The binder in this study covers a largely helical face of the bacterial DNA-binding protein HU, together with neighboring loops and strands. Exposed hydrophobic side chains run across this surface, bordered by charged and polar ones. The binder is a nanobody that meets it with its three CDR loops and part of its framework.

Target sequence: MSETYNKKLLSESIAGKLDISKKQANEFIETFLDEVKEILENKGTVDLAGFGKFEVRHRAERDGFNPQTKEKIRIAASHSVGFKPAKALKDAVK

Starting nanobody: QVQLQESGGGLVQAGGSLRLSCAASGSISDNDFVGWYRQAPGKQREFVAISQAFVTYYAGSVKGRFTISRDNAKNTVYLQMNSLEPEDTAVYYCNVLKSNVLYWGQGTQVTVSA

Co-folded model of the target and the binder:
Amino acid sequence: MSETYNKKLLSESIAGKLDISKKQANEFIETFLDEVKEILENKGTVDLAGFGKFEVRHRAERDGFNPQTKEKIRIAASHSVGFKPAKALKDAVK
Amino acid sequence: QVQLQESGGGLVQAGGSLRLSCAASGSISDNDFVGWYRQAPGKQREFVAISQAFVTYYAGSVKGRFTISRDNAKNTVYLQMNSLEPEDTAVYYCNVLKSNVLYWGQGTQVTVSA
């Protein structure tokens, strides 16, 4: 059976492993996520050795094409978030 | 199979400072959870501080006064305790979560006098 863990289920698992309350585990997870978000907002990188790397990718302004109007358009520069798994993580799921 | 030994406890006056150390017999990596817990007489053991990678998390009662840190090259975890209060009196334990097993130290007594 395929399982999807949300923050609640993850908090329950972590609480049991660390001998803390479910509330404390949830607050730790929120703190971790907030730190990752803040670093990425500043275009930083979060490199978790053995797990993977969160990074911001820059996409330069470029020319594009609107397939409906058949006209050239200008596509603005943008940023996106990427995750690059470490080798150990990729090996774990094979 | 990780053995942990705390040191640095003792008797201190309110407002004082202490630094606890926790030596591990095995390696500690950045991704291992490390933590400090405490237990006052007649009370349940309570969470004090946890660290994993770049993130730290503190119990509300110690936030701003206590700082968890680690030196993985020395396999040592620290707890800097400032502005100590009589309510901080307890046996302090370090722990490490490694391979889904939580390893505990033997504890070190901290006594804060008024």

All structures are computed, and whether a swap strengthens or weakens binding is a prediction that no experiment has checked. Numbering is sequential along each chain and follows no antibody scheme. Each trial alters the incumbent, the best design so far, and is compared with it. Swapped residues always belong to the nanobody.

## Trial 1: position 100

Swapping Asn100 to Asp in CDR3 leaves predicted affinity about the same. The asparagine hydrogen bonds to the target's Lys17, and the aspartate forms a salt bridge with it. Charge pairs exposed to water often gain little over hydrogen bonds, which may explain the tie. Asn100 stays.

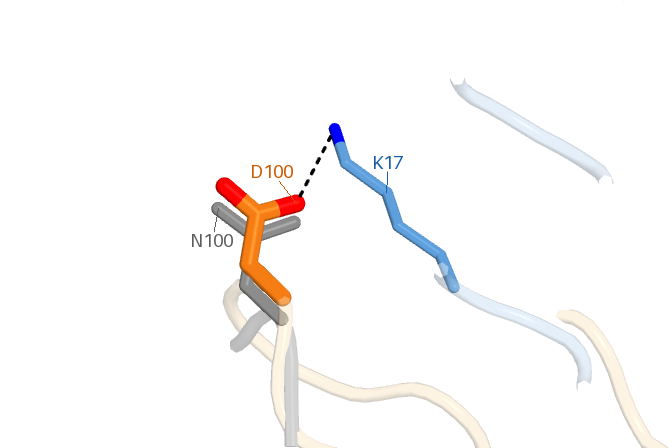
Asn100 to Asp beside Lys17, with the old side chain gray, the new one orange and the target's residues blue. In every panel, a dashed line is a polar contact in that particular model; a bond that most other predictions lack is treated as absent in the text.

## Trial 2: position 54

Phe54 to Leu, in CDR2, is expected to make little difference to binding. The ring lies against the target's Phe32, Glu35, Val46 and Leu48, while the smaller leucine reaches only Phe32 and Glu35. The contacts with the strand residues thus appear dispensable, but the incumbent keeps Phe54.

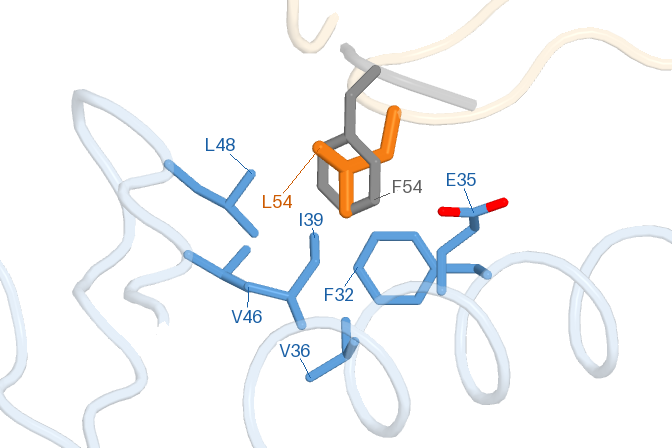
Phe54 to Leu, with the target's Phe32, Glu35, Val46 and Leu48.

## Trial 3: position 50

Ile50 to Leu, also in CDR2, is predicted to improve binding. Isoleucine touches the target's Phe28, and leucine touches Leu18 as well. The two are the same size, but leucine branches farther from the backbone, which probably fits this hydrophobic patch better. Leu50 is carried forward.

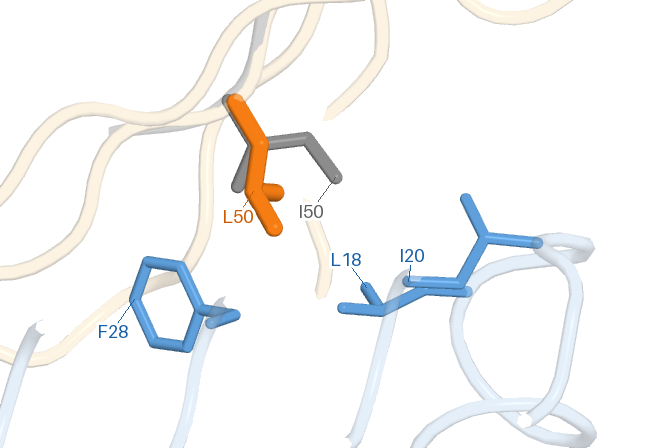
Ile50 to Leu among the target's Leu18, Ile20 and Phe28.

## Trial 4: position 100

With Leu50 in place, Asn100 to Asp has no clear effect on predicted affinity. The hydrogen bond to the target's Lys17 gives way to a salt bridge and some packing, apparently an even trade. The incumbent stands.

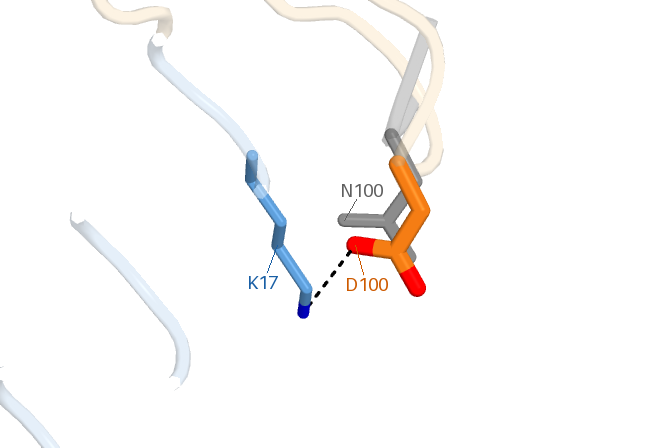
Asn100 to Asp next to the target's Lys17.

## Trial 5: position 97

Leu97 to Ile in CDR3 is predicted to impair binding severely. Leucine rests against the target's Lys17 and Leu18, but with isoleucine the complex cannot be modelled reliably, so there are no new contacts to read. Since both are hydrophobic, shape is the likely issue. Leu97 remains.

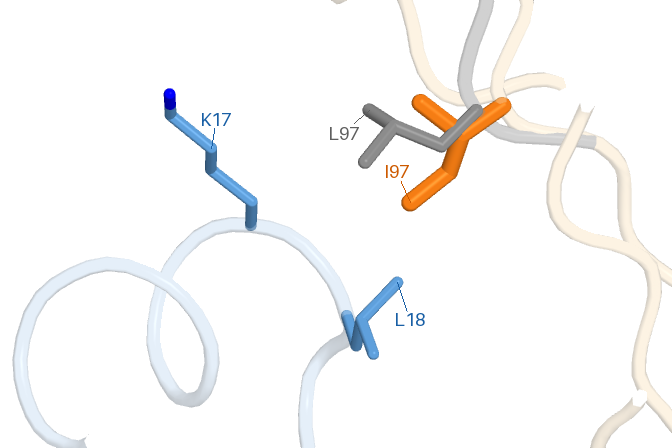
Leu97 to Ile near the target's Lys17 and Leu18.

## Trial 6: positions 52 and 54

Gln52 to Leu and Phe54 to Tyr, made together in CDR2, are expected to help. Glutamine contacts the target's Phe28, while leucine contacts both Phe28 and Phe32, giving these rings a nonpolar partner. Tyr54 gives up the phenylalanine's contacts and leans on the target's Ile39 instead. Neither swap can be credited alone, and both enter the incumbent.

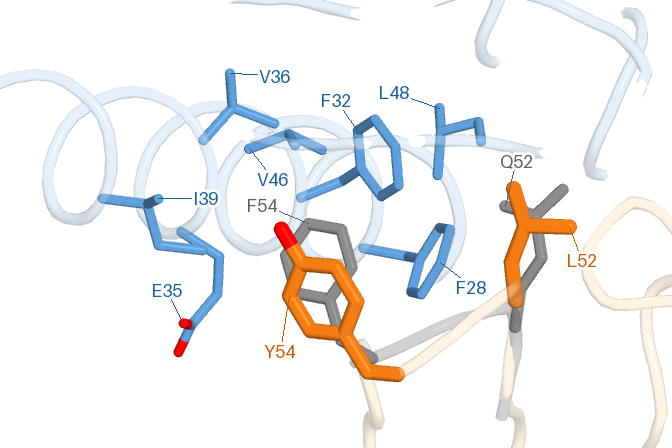
Gln52 to Leu and Phe54 to Tyr, with the target's Phe28, Phe32, Ile39 and nearby residues.

## Trial 7: position 33

When Phe33 goes to Lys in CDR1, predicted affinity decreases sharply. The phenylalanine sits against the target's Leu18 and Phe28, and the lysine variant has no dependable binding geometry. Losing the ring and bringing a charge to a hydrophobic patch could both be costly. Phe33 is retained.

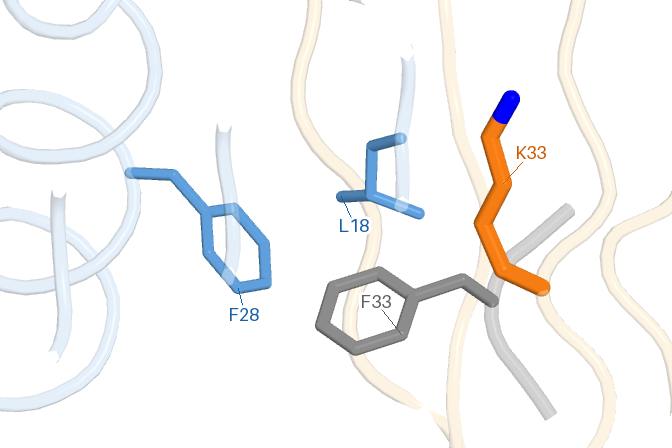
Phe33 to Lys by the target's Leu18 and Phe28.

## Trial 8: position 102

Leu102 to His in CDR3 is predicted to diminish binding. Histidine trades the leucine's contact with the target's Leu18 for a hydrogen bond to the backbone of Lys17. The nanobody's framework Tyr37 also loses touch with the target's Ile20. The polar bond seems not to repay the lost packing, and Leu102 stays.

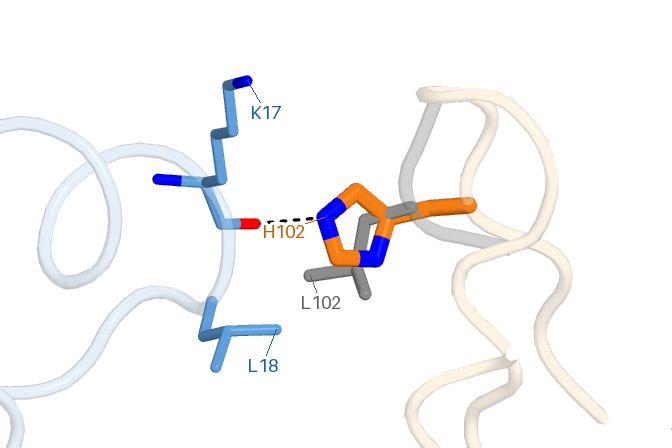
Leu102 to His alongside the target's Lys17 and Leu18.

## Trial 9: position 53

Ala53 to Tyr in CDR2 is predicted to boost binding. Alanine only grazes the target's Leu48, whereas tyrosine spreads over Phe32, Leu48 and Ala49 and hydrogen bonds to the Ala49 backbone. The nanobody's Asn31 loses its own bond to that backbone, so the gain plausibly comes from the hydrophobic surface newly covered. Tyr53 joins the incumbent.

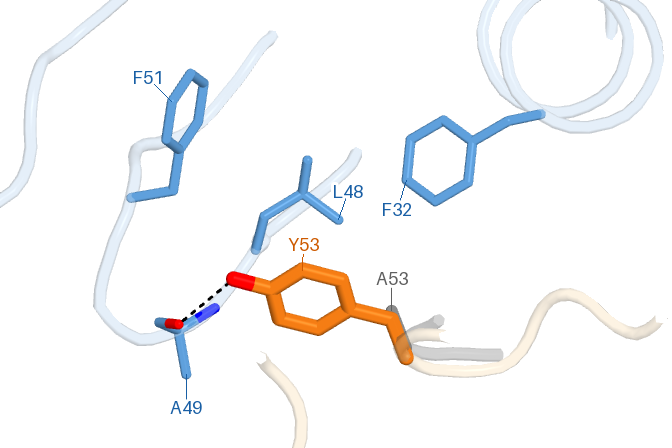
Ala53 to Tyr, with the target's Phe32, Leu48, Ala49 and Phe51.

## Trial 10: positions 57 and 97

Tyr57 to Asp in CDR2, combined with Leu97 to Thr in CDR3, is expected to hurt badly. Tyr57 lies along the target's Gln24, Glu27 and Phe28 and hydrogen bonds to Glu27, while Leu97 covers Lys17 and Leu18. The variant yields no trustworthy complex. Aspartate might repel Glu27, and threonine is branched like the isoleucine of trial 5, but the effects cannot be separated. Both swaps are dropped.

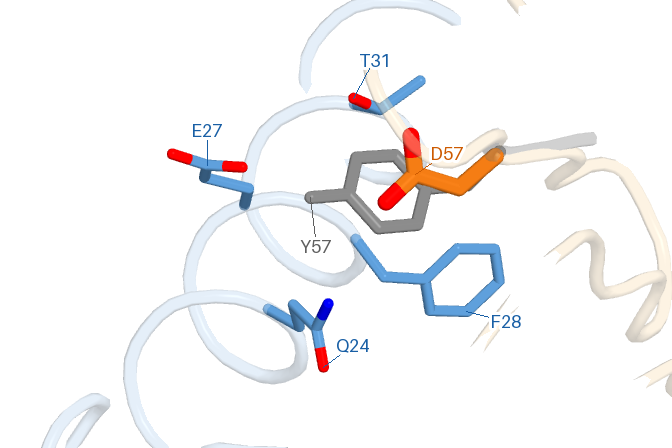
Tyr57 to Asp near the target's Gln24, Glu27, Phe28 and Thr31, with the variant laid onto the earlier design's pose.

## Trial 11: position 100

Predicted affinity holds steady with Asn100 to Gln. The longer amide keeps the hydrogen bond to the target's Lys17 and also rests against it. The extra reach brings no evident benefit, so the incumbent is unchanged.

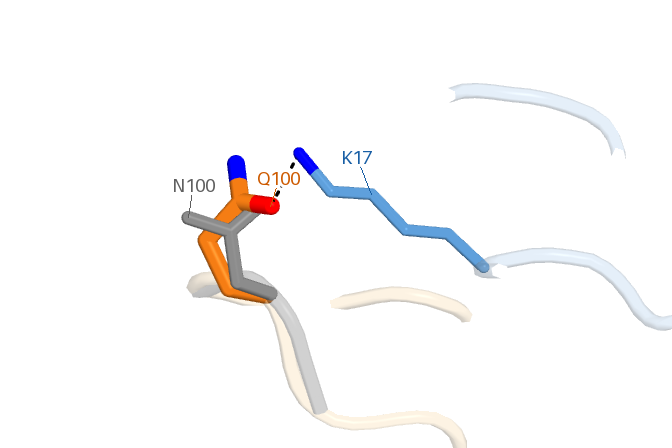
Asn100 to Gln beside the target's Lys17.

## Trial 12: positions 52 and 53

Leu52 to Phe together with Tyr53 to Ala is predicted to impair binding. Phe52 meets the target's Phe28 and Phe32, just as leucine does. Ala53 merely brushes Phe32 and Leu48, although the nanobody's Asn31 recovers its bond to the target's Ala49 backbone. Trial 9 suggests that losing the tyrosine contributes, while the effect of Phe52 remains unknown. Neither swap is kept.

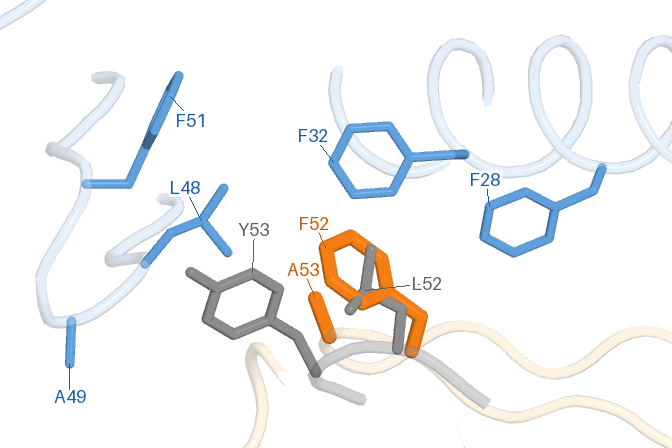
Leu52 to Phe and Tyr53 to Ala, with the target's Phe28, Phe32, Leu48 and Ala49.

## Trial 13: positions 53 and 55

With Tyr53 to Phe and Val55 to Thr in CDR2, predicted affinity decreases. Phe53 still covers the target's Phe32 and Leu48 but loses both the packing and the hydrogen bond at Ala49. Thr55 keeps valine's contacts with the target's Phe28, Thr31, Phe32 and Glu35, and adds a hydrogen bond to Glu35.

Other nanobody residues shift too. Leu52 leaves Phe32, Tyr54 moves from Ile39 to Leu48 and the Asp47 backbone, and Phe33 reaches Ile14. The cost could lie in the missing hydroxyl at 53, the new one beside the target's rings at 55, or the rearrangement. The incumbent stands.

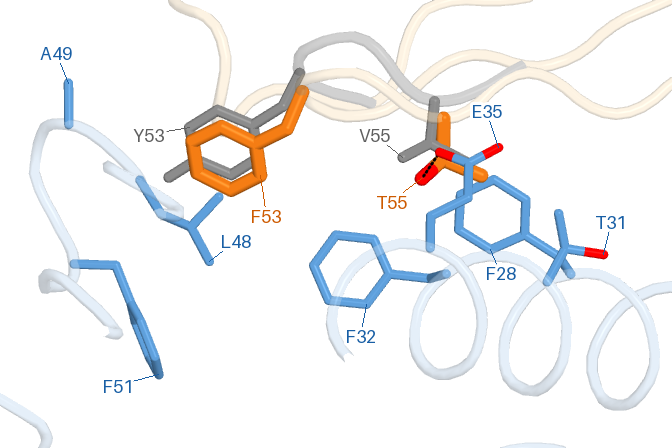
Tyr53 to Phe and Val55 to Thr, with the target's Phe28, Thr31, Phe32, Glu35, Leu48 and Ala49.

## Trial 14: position 33

Phe33 to Gln is predicted to diminish binding greatly. Without the ring against the target's Leu18 and Phe28, no reliable arrangement emerges. Glutamine is neutral, so lysine's charge is probably not the whole story in trial 7: the site seems to need hydrophobic bulk. Phe33 stays.

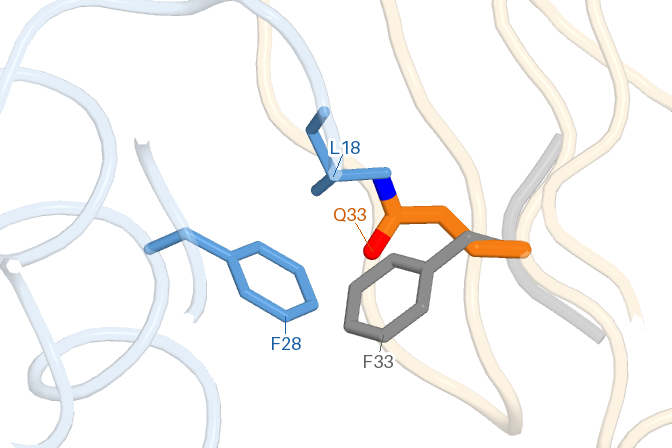
Phe33 to Gln near the target's Leu18 and Phe28, with the variant superimposed on the earlier design's pose.

## Trial 15: position 100

On the present incumbent, Asn100 to Asp is expected neither to help nor to hurt appreciably. A salt bridge again replaces the hydrogen bond to the target's Lys17, which appears to accept an amide or an acid equally well. Asn100 remains.

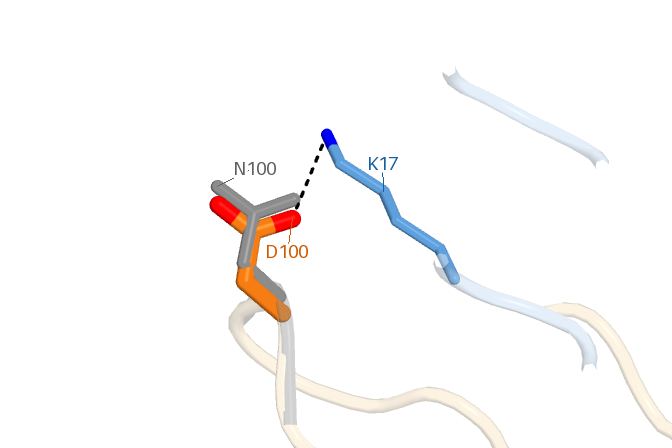
Asn100 to Asp with the target's Lys17.

## Trial 16: positions 33 and 53

Phe33 to Thr paired with Tyr53 to Ser is predicted to impair binding heavily. Small polar groups replace one ring on the target's Leu18 and Phe28 and another on Phe32, Leu48 and Ala49, and the binding mode becomes too uncertain to describe. This agrees with earlier trials at both positions, though the loss cannot be apportioned. Both rings are retained.

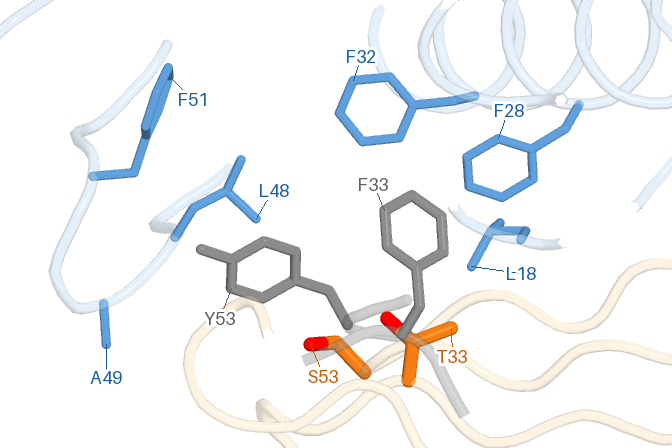
Phe33 to Thr and Tyr53 to Ser, with the target's Leu18, Phe28, Phe32, Leu48 and Ala49.

## Trial 17: position 56

Thr56 to Ser in CDR2 leaves predicted binding essentially as it is. Either side chain only skims the target's Thr31, so the lost methyl group presumably does little at the interface. The incumbent keeps Thr56.

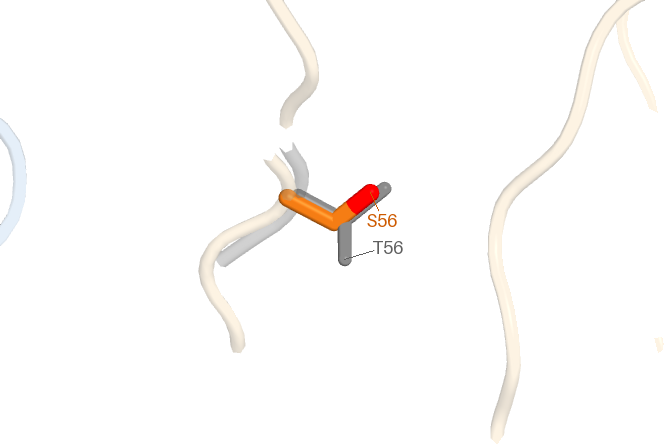
Thr56 to Ser, with no target residue close enough to be drawn.

## Trial 18: positions 53 and 57

Tyr53 to Ile and Tyr57 to Leu are together expected to hurt a great deal. Ile53 retains only the target's Leu48. Leu57 still touches Gln24 and Glu27, but loses Phe28 and the hydrogen bond to Glu27. The nanobody's Leu52 and Val55 also part from the target's Phe32 and Glu35, respectively. The aliphatic pair apparently lacks the reach and polar tips of the tyrosines, which both stay.

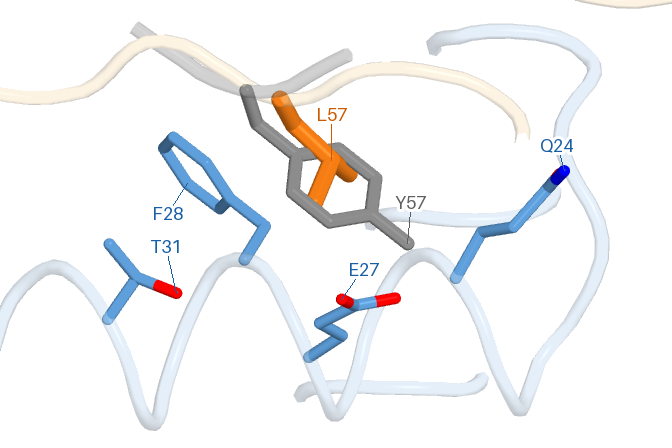
Tyr57 to Leu, with the target's Gln24, Glu27, Phe28 and Thr31.

## Trial 19: positions 50 and 97

After Leu50 to Val and Leu97 to Trp, predicted affinity decreases steeply. Val50 touches the target's Phe28, which by now is Leu50's only partner too, and Trp97 keeps Lys17 and Leu18. The nanobody's Asn100 loses its hydrogen bond to Lys17, but the contacts hardly explain so large a drop. A looser fit at 50 or crowding at 97 is possible. Neither swap is adopted.

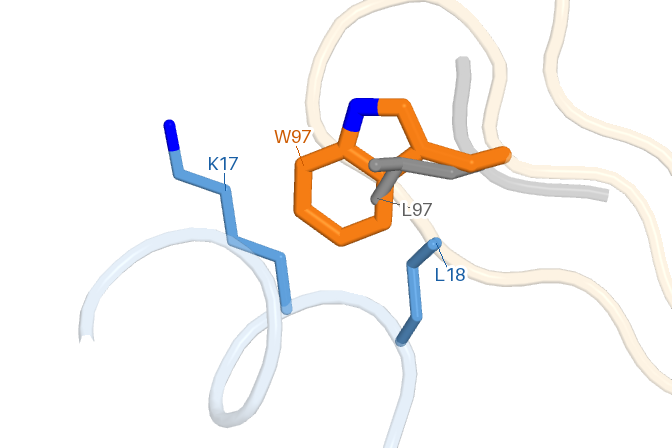
Leu97 to Trp against the target's Lys17 and Leu18.

## What this target wants

The best design is the incumbent from trial 9, carrying Ile50 to Leu, Gln52 to Leu, Ala53 to Tyr and Phe54 to Tyr, all in CDR2. It is predicted to bind far better than the starting nanobody, and its interface is modelled with confidence.

Final nanobody: QVQLQESGGGLVQAGGSLRLSCAASGSISDNDFVGWYRQAPGKQREFVALSLYYVTYYAGSVKGRFTISRDNAKNTVYLQMNSLEPEDTAVYYCNVLKSNVLYWGQGTQVTVSA

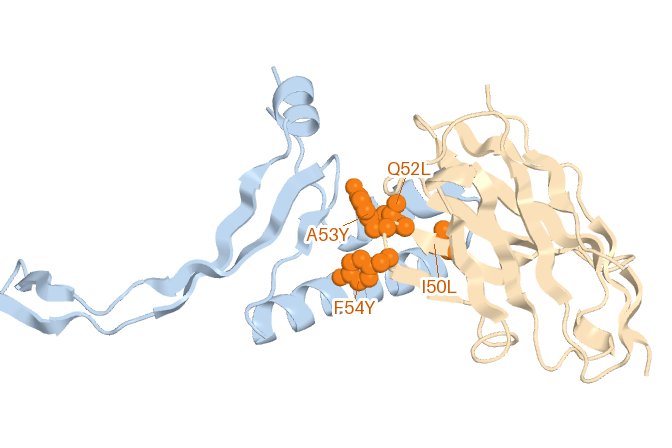
The final complex, with the target pale blue, the nanobody pale orange and the side chains that differ from the start as orange spheres.

The predictions favor close hydrophobic cover of the target's Leu18, Phe28 and Phe32. On the nanobody, that means phenylalanine at 33, leucine at 50, 97 and 102, and probably nonpolar residues at 52 and 55. They also favor tyrosine where a ring can pack and hydrogen bond at once: at 53, by the target's Leu48 and Ala49, and at 57, by Phe28 and Glu27, although 57 is tested only in paired swaps.

The nanobody's framework supplies contacts that no swap tests directly. Tyr37 and Phe47 meet the target's Ile20, Tyr37 hydrogen bonds to the Leu18 backbone, and Arg45 forms a salt bridge with Asp19. Nanobody positions 54, 56 and 100 appear tolerant of the modest changes tried.

The predictions argue against polar or charged residues at 33, shrinking the tyrosine at 53, and trading hydrophobic contact for a hydrogen bond at 102. They also caution against treating similar side chains as interchangeable, since leucine is preferred to isoleucine at both 50 and 97.